# Designing a minibinder against an MBL fold metallo-hydrolase

The target is an MBL fold metallo-hydrolase from Actinomycetes.

Target sequence: MPAVGYRIEADGLTIAYTGDTAWTDELVELARNADIFICEATWCSNEEGTPPDMHLTGYEAGKAATLAGVKKLVLTHIPPYADGEEALGAAKSTFTGDVELAYLGMELGG

Starting binder: QKLYPLPGDKKDKFNFILEIYFFAKKKLEEGIPPYSSSKEDGVAIVKDSDGNIYEVVWKRKGNFINITVTLIKKN

Structure prediction before any mutation:
């Protein structure tokens, strides 16, 4: 069974990172109490007509972050033709903590 | 045990952790973790650019991989 992501525990910090995944209950366990949750949001704000078993929406990324109690959510895997602000808005509708879009060279701590 | 140099700058603790993730992901994709009883479990010794030495243990836990990083020698 392919892994849905990685949970890294180092020096008192926890980072959770998804691979390409659809919703699964193990997303919450992957991300539980993470300081940073890096979660794909490939479907952005689309709720209909998307293949639900391949990727997550921003709504689902935010929901997982909320259920897991993460400190910060970082959205990744946004297609280059998509509007990342739609994914950000969707995630913010389900998660009230800090949310950012990933970018090349991003510094996550500090 | 094989010593793996980590690329990149360790100024930011989170960038260090991301490099550990990329290292572990690449090893899992190659299917050859050192000193492992399975393709998804393993241990490696890594050295950062400051000379600090860490033990990196990865282990499958249900549907995700748990990676634990322990400092074993500070330079």
């Amino acid at each position: 069974m392919p892994a849905v992501g990685y949970r890294i525990e180092a020096d008192g910090l926890t980072i959770a990172y998804t691979g390409d995944t659809a919703w699964t209950d193990e997303l919450v366990e992957l991300a539980r109490n993470a300081d940073i949750f890096i979660c794909e949001a490939t479907w952005c704000s689309n709720e209909e007509g998307t293949p639900p078993d391949m990727h997550l929406t921003g709504y689902e990324a935010g929901k997982a972050a909320t259920l897991a109690g993460v400190k910060k959510l970082v959205l990744t895997h946004i297609p280059p033709y998509a509007d990342g602000e739609e994914a950000l808005g969707a995630a913010k509708s389900t998660f009230t903590g800090d949310v950012e879009l990933a970018y090349l060279g991003m510094e996550l701590g500090g | 045990q094989k010593l793996y140099p980590l690329p990149g700058d360790k100024k930011d603790k989170f960038n260090f952790i991301l490099e550990i993730y990329f290292f572990a992901k690449k090893k899992l994709e190659e299917g050859i973790p050192p000193y492992s009883s399975s393709k998804e479990d393993g241990v490696a010794i890594v050295k950062d650019s400051d000379g600090n030495i860490y033990e990196v243990v990865w282990k499958r836990k249900g549907n995700f991989i748990n990676i634990t990083v322990t400092l074993i020698k500070k330079n």

All structures and outcomes here are computed from models of the binding interface, not measured.

## K13E, K25P and N63D

In the binder's first helix, K13 forms a salt bridge with target D11, and K25 touches target Y6. Loop residue N63 hydrogen-bonds to target V4 and E26.

Predicted binding is reduced, and the binder cannot be placed reliably. Acids beside target D11 and E26 may be repelled, and proline may disrupt the helix.

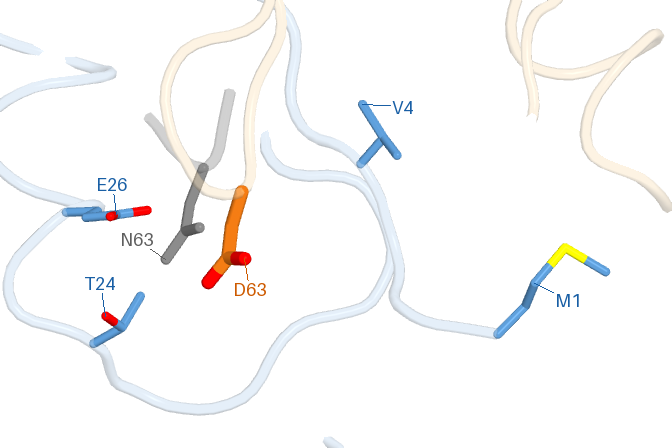
N63D is shown near target M1, V4, T24 and E26, with the old side chain gray, the new one orange and target residues blue. Throughout, dashed lines are the polar contacts of just the one model drawn; the text counts only contacts that most of the models share.

## K25S, L28I, K61D and V69P

Binder K25 and L28 touch target Y6, while K61 has no stable partner. V69, in the third strand, makes a backbone hydrogen bond to target E9.

Predicted binding is essentially unchanged. Proline, lacking an amide hydrogen, loses that bond, and binder I67 also loses its bond to target E9. This end of the strand pairing appears forgiving.

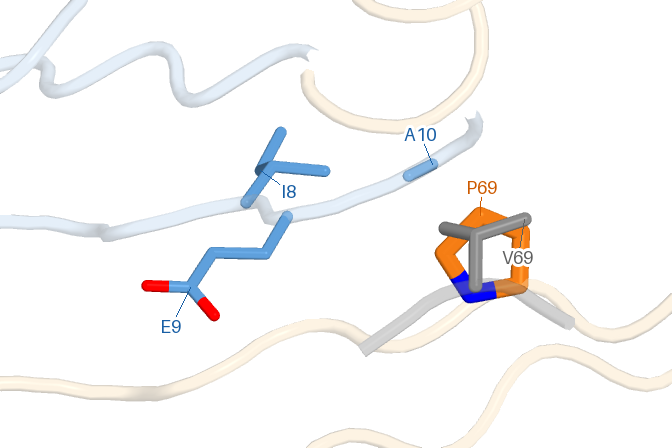
V69P is shown with target I8, E9 and A10.

## K13R, F14V, R60Q and G62I

Binder K13 pairs with target D11, and F14 covers target L13, I15, I36, L108 and G109. Binder R60 hydrogen-bonds to target M1, and G62 grazes target E26.

These changes reduce predicted binding. The binder shifts, the salt bridge disappears, and V14, Q60 and I62 make no lasting contact. Valine is probably too small for the hydrophobic patch.

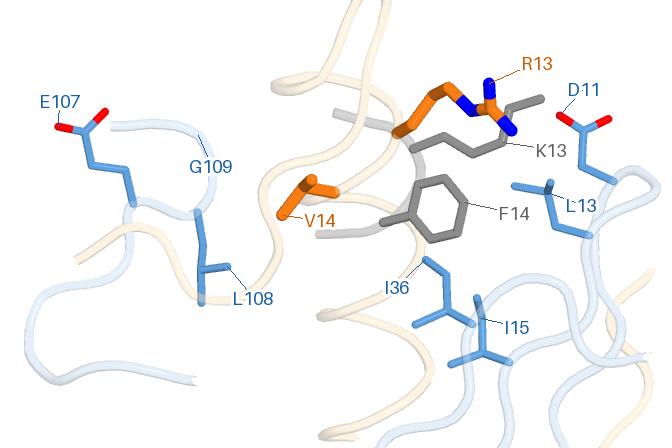
F14V and K13R are shown with target D11, L13, I15, I36 and L108.

## L28K, V43T and F64Y

Binder L28 touches target Y6, V43 makes no contact, and F64, in the third strand, rests against target R7, E29 and L30.

Predicted binding is effectively unchanged. Binder K28 meets target V4 instead, while Y64 keeps the old partners and adds target G5, suggesting that another six-membered aromatic ring fits.

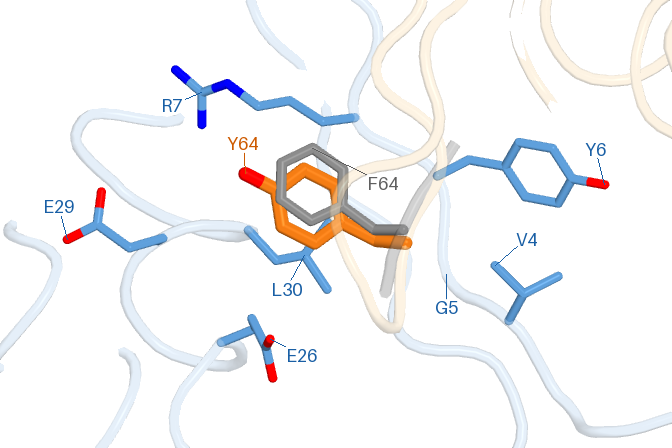
F64Y is shown with target G5, R7, E29 and L30.

## K13Q, F14Y, L18I and F64L

Binder K13 supplies the salt bridge, F14 covers the hydrophobic patch, L18 touches target L108, and F64 meets target R7, E29 and L30.

Predicted binding is reduced, with no dependable pose. Adding a hydroxyl at the nonpolar patch, removing a charge or losing a ring could each contribute.

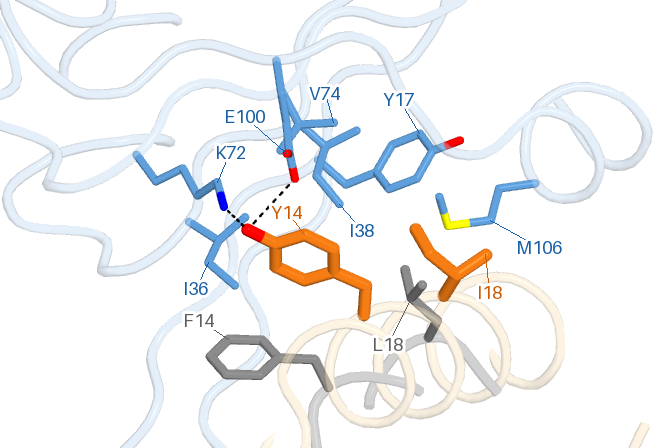
F14Y and L18I are shown with target Y17, I36, I38 and M106.

## F14L, I17V and F64E

Binder I17 sits one helical turn from F14, against target I8, A10, L13 and I15. Binder F64 lies beside target E29 and L30.

The design has reduced predicted binding and an uncertain placement. Smaller side chains probably cover less hydrophobic surface, and E64 may repel target E29.

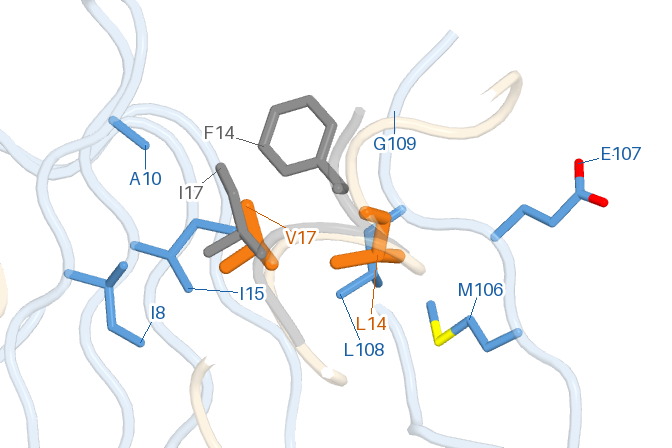
F14L and I17V are overlaid on the earlier pose, with target I8, A10, I15 and L108.

## I32R, N63E, I65L and N66F

Binder I32 has no partner, and N63 bonds to target V4 and E26. Binder I65 pairs with the backbone of target G5 and R7, while N66 grazes target R7 and E9.

Predicted binding is improved, and all four changes enter the running best. In a shifted pose, binder E63 hydrogen-bonds to target T21, and L65 preserves the strand pairing. Binder F66 covers target R7, E29 and L30, while F64 gains target T18, T21 and E26. The broader aromatic coverage may help, though no change is isolated.

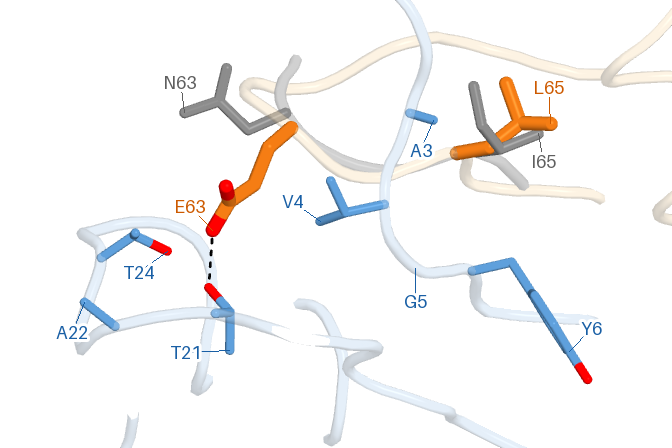
N63E and I65L are shown with target V4, G5, Y6 and T21.

## P7E, K61Y, F64L and L65Y

Binder P7 makes no contact, and K61 now forms a salt bridge with target E29. Binder F64 nestles among target V4, G5, T18, T21, E26, L27 and L30, beside the strand-pairing L65.

Predicted binding is sharply reduced, and no reliable complex emerges. Losing both the ring and the salt bridge is a plausible cause.

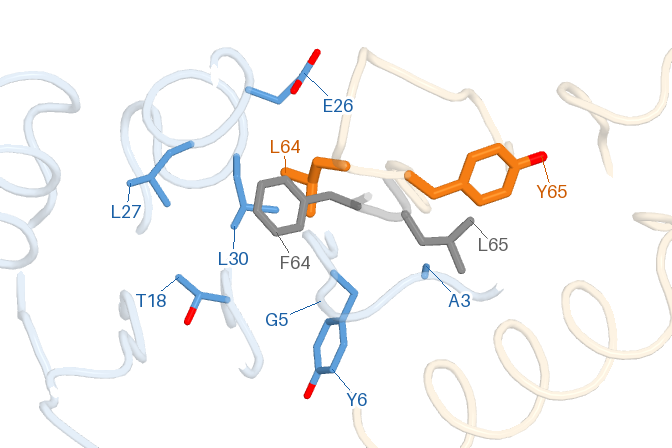
F64L and L65Y are overlaid on the earlier pose, with target G5, Y6, T18, L27 and L30.

## S37D

Binder S37 lies in a loop with no steady target partner.

Predicted binding is probably reduced. D37 makes no contact either, and the binder shifts and gains some hydrophobic contacts, so the interface offers no clear explanation.

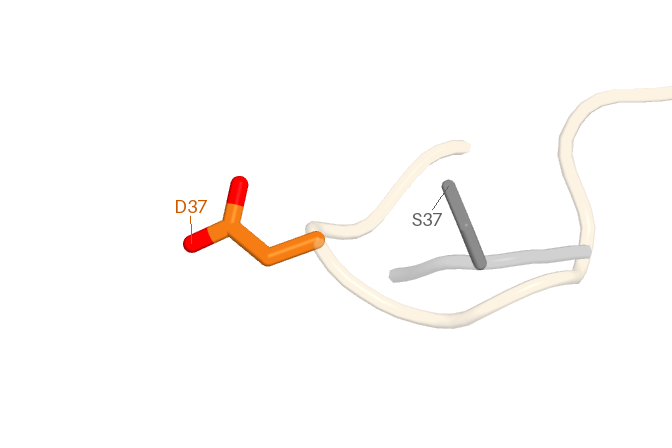
S37D is shown with the old binder overlaid on the new pose and no target residue close enough to draw.

## L3I, G8Y and T68K

Binder loop residues L3 and G8 make no contact, and strand residue T68 brushes target E9.

The design leaves predicted binding about unchanged. Binder K68 likewise only brushes target E9, so opposite charges nearby do not guarantee a salt bridge.

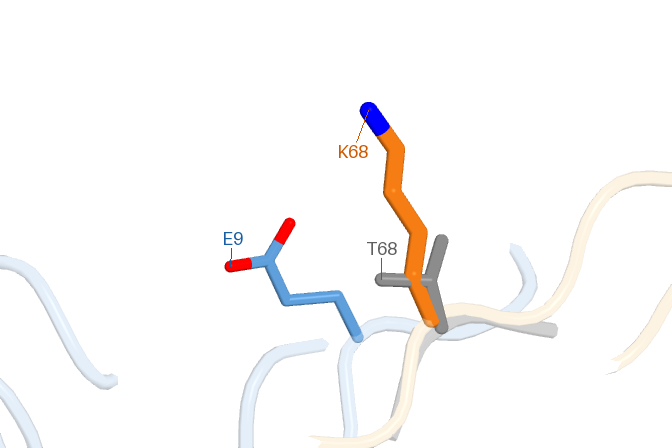
T68K is shown with target E9.

## Y21L, K61H, E63H and V69I

Binder Y21 touches target Y6, K61 pairs with target E29, E63 bonds to target T21, and V69 meets target E9 and A10.

Predicted binding is reduced. The binder shifts, and although L21 and I69 keep their partners, the histidines lose the salt bridge and the bond to target T21. These polar losses may outweigh the new hydrophobic contacts.

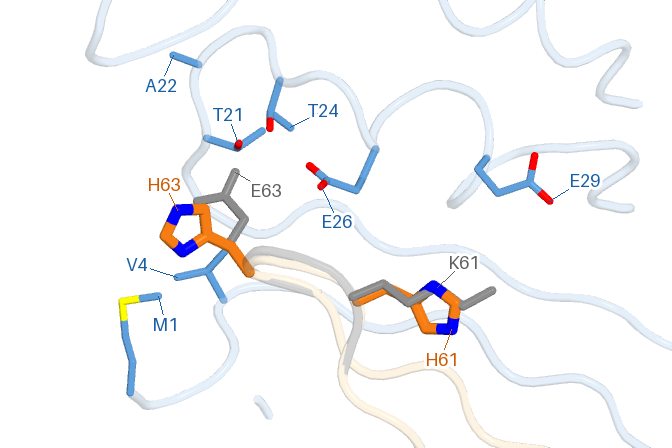
E63H and K61H are shown with target M1, V4, T21, E26 and E29.

## K2E, T68K and V69A

Binder K2 has no partner, T68 brushes target E9, and V69 bonds to target E9 and touches target A10.

Together these changes improve predicted binding and join the running best. Binder K68 now lies against target E9, and A69 keeps its backbone bond. Binder K13 and F16 gain contact with target D11, and I17 with target A10. Alanine may let the helix settle closer, but its effect cannot be separated from the others.

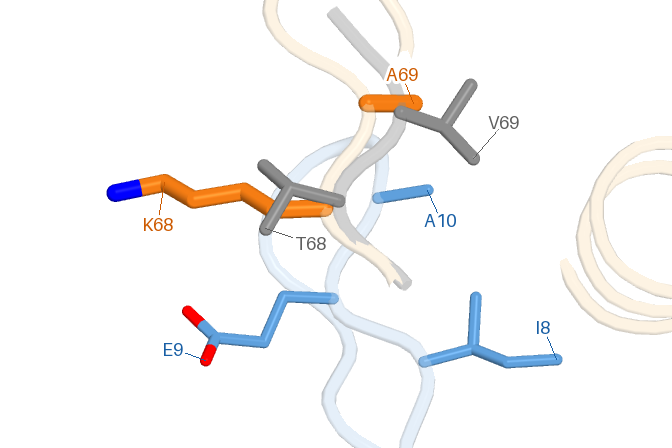
V69A and T68K are shown with target I8, E9 and A10.

## K10E, Y21V, G62Y and E63I

Binder K10 forms a salt bridge with target D11, and Y21 touches target Y6 and I8. Binder G62 grazes target E26, and E63 bonds to target V4 and T21.

Predicted binding is greatly reduced. Binder Y62 reaches target T24 and E26, but the pose shifts and the salt bridge and both E63 bonds vanish. Charge reversal beside target D11 and the missing bonds are likely costs.

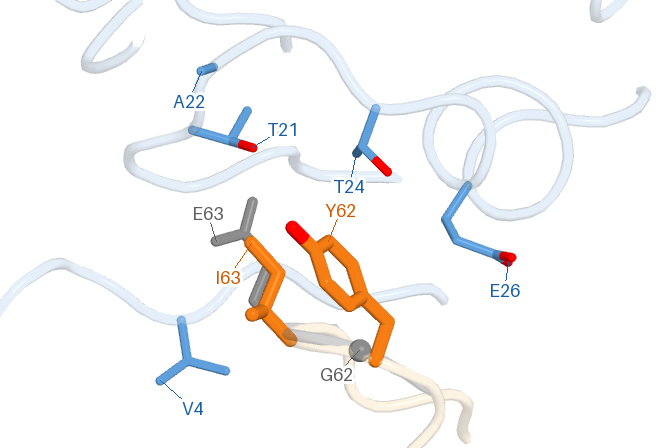
E63I and G62Y are shown with target V4, T21, T24 and E26.

## Y21K, F66N and K68R

Binder Y21 contacts target Y6 and I8, F66 covers target R7, E29 and L30, and K68 lies against target E9.

Here predicted binding is strongly reduced. In the shifted pose, binder K21 has no partner and N66 retains only target R7. A new salt bridge from binder R68 to target E9 apparently cannot make up for two lost rings.

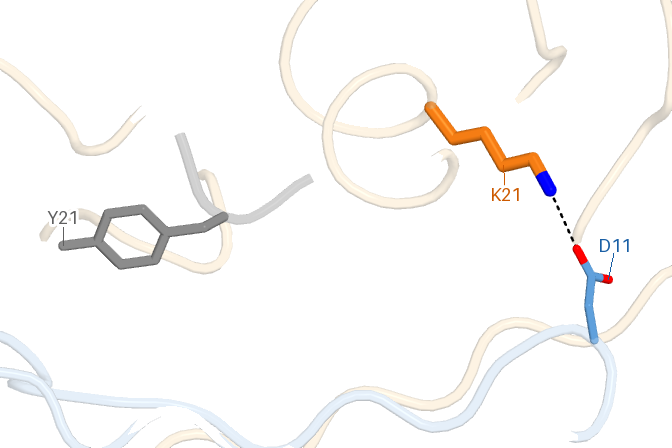
Y21K is shown with target D11, the old binder overlaid on the new pose.

## I67M

Binder I67 pairs with the backbone of target R7 and E9 and touches target I8.

This single change reduces predicted binding. Methionine keeps those contacts and adds target Y6, but binder A69 loses target A10. Branched isoleucine probably supports the strand better than flexible methionine.

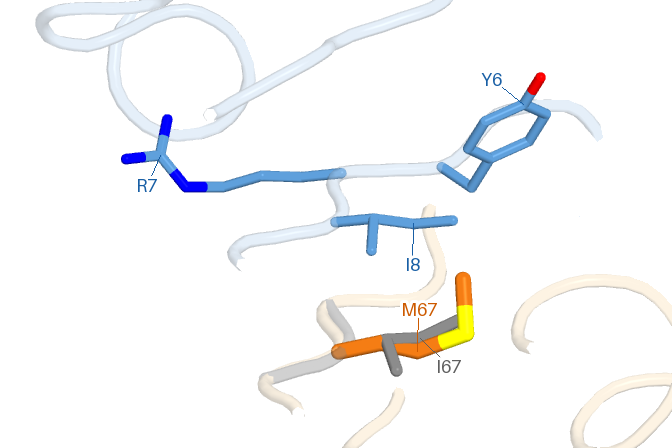
I67M is shown with target Y6, R7 and I8.

## F14E, F64H and L65E

Binder F14 covers target L13, I15 and I36, F64 sits among target T18, L27 and L30, and L65 touches target Y6.

Predicted binding is severely reduced, and the model finds no trustworthy placement. Burying polar or charged groups against these largely nonpolar surfaces is probably costly.

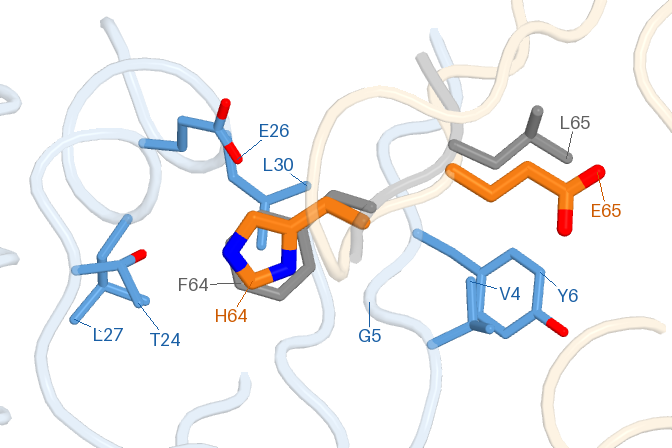
F64H and L65E are shown with target V4, G5, Y6, L27 and L30.

## E19Q

Binder E19 lies in the first helix, without a stable target contact.

Predicted binding is improved, and Q19 is carried forward. It makes no contact either, so contacts do not explain the gain. Removing a negative charge may suit this acidic target.

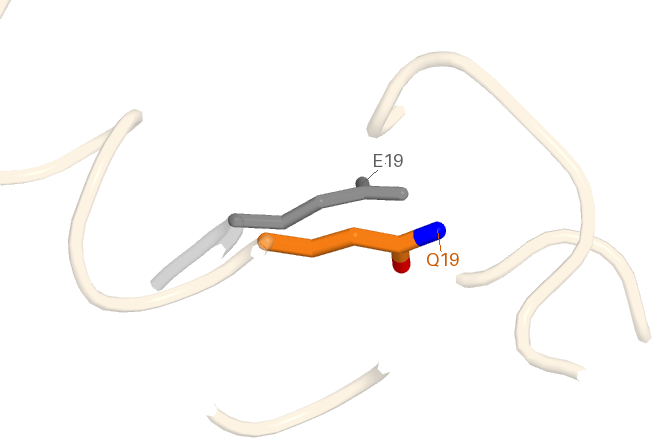
E19Q is shown with no target residue close enough to draw.

## D12S, I17L and S36N

Binder loop residues D12 and S36 have no partners, while I17 meets target I8, A10, L13 and I15.

The outcome is reduced predicted binding. Binder L17 keeps the same partners, but binder L65 loses target Y6 and A69 loses target A10. Leucine's different branching may disturb the fit, though the loop changes could also matter.

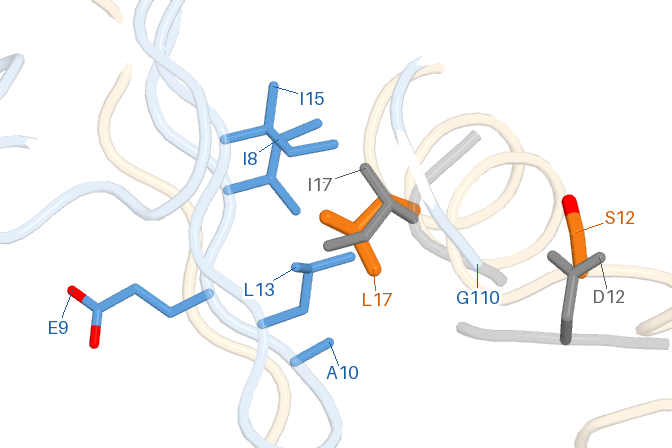
I17L and D12S are shown with target I8, A10, L13 and I15.

## The final design and what the target favors

The best design carries K2E, E19Q, I32R, N63E, I65L, N66F, T68K and V69A, and its predicted binding is greatly improved over the start.

Final binder: QELYPLPGDKKDKFNFILQIYFFAKKKLEEGRPPYSSSKEDGVAIVKDSDGNIYEVVWKRKGEFLFIKATLIKKN

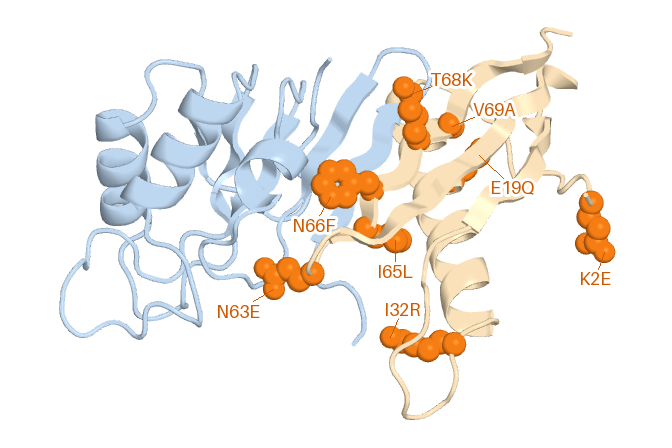
The final complex has the target in pale blue and the binder in pale orange, with changed side chains as orange spheres.

The predictions favor a binder strand whose positions 65, 67 and 69 pair with the backbone of target G5, R7 and E9. Isoleucine suits 67 better than methionine, and alanine suffices at 69. Binder F64 and F66 spread aromatic rings over the surface around target L30. On the helix, F14, I17 and Y21 cover the hydrophobic stretch formed by target Y6, I8, L13, I15 and I36.

Around this core, the models favor binder lysines at 10 and 13 near target D11 and at 61 near target E29, with glutamate at 63 bonding to target T21. They disfavor designs that shrink or add polarity to the hydrophobic anchors, or that put acids beside target D11. Most of these changes were tested in groups, so the overall pattern is firmer than the case for any one residue.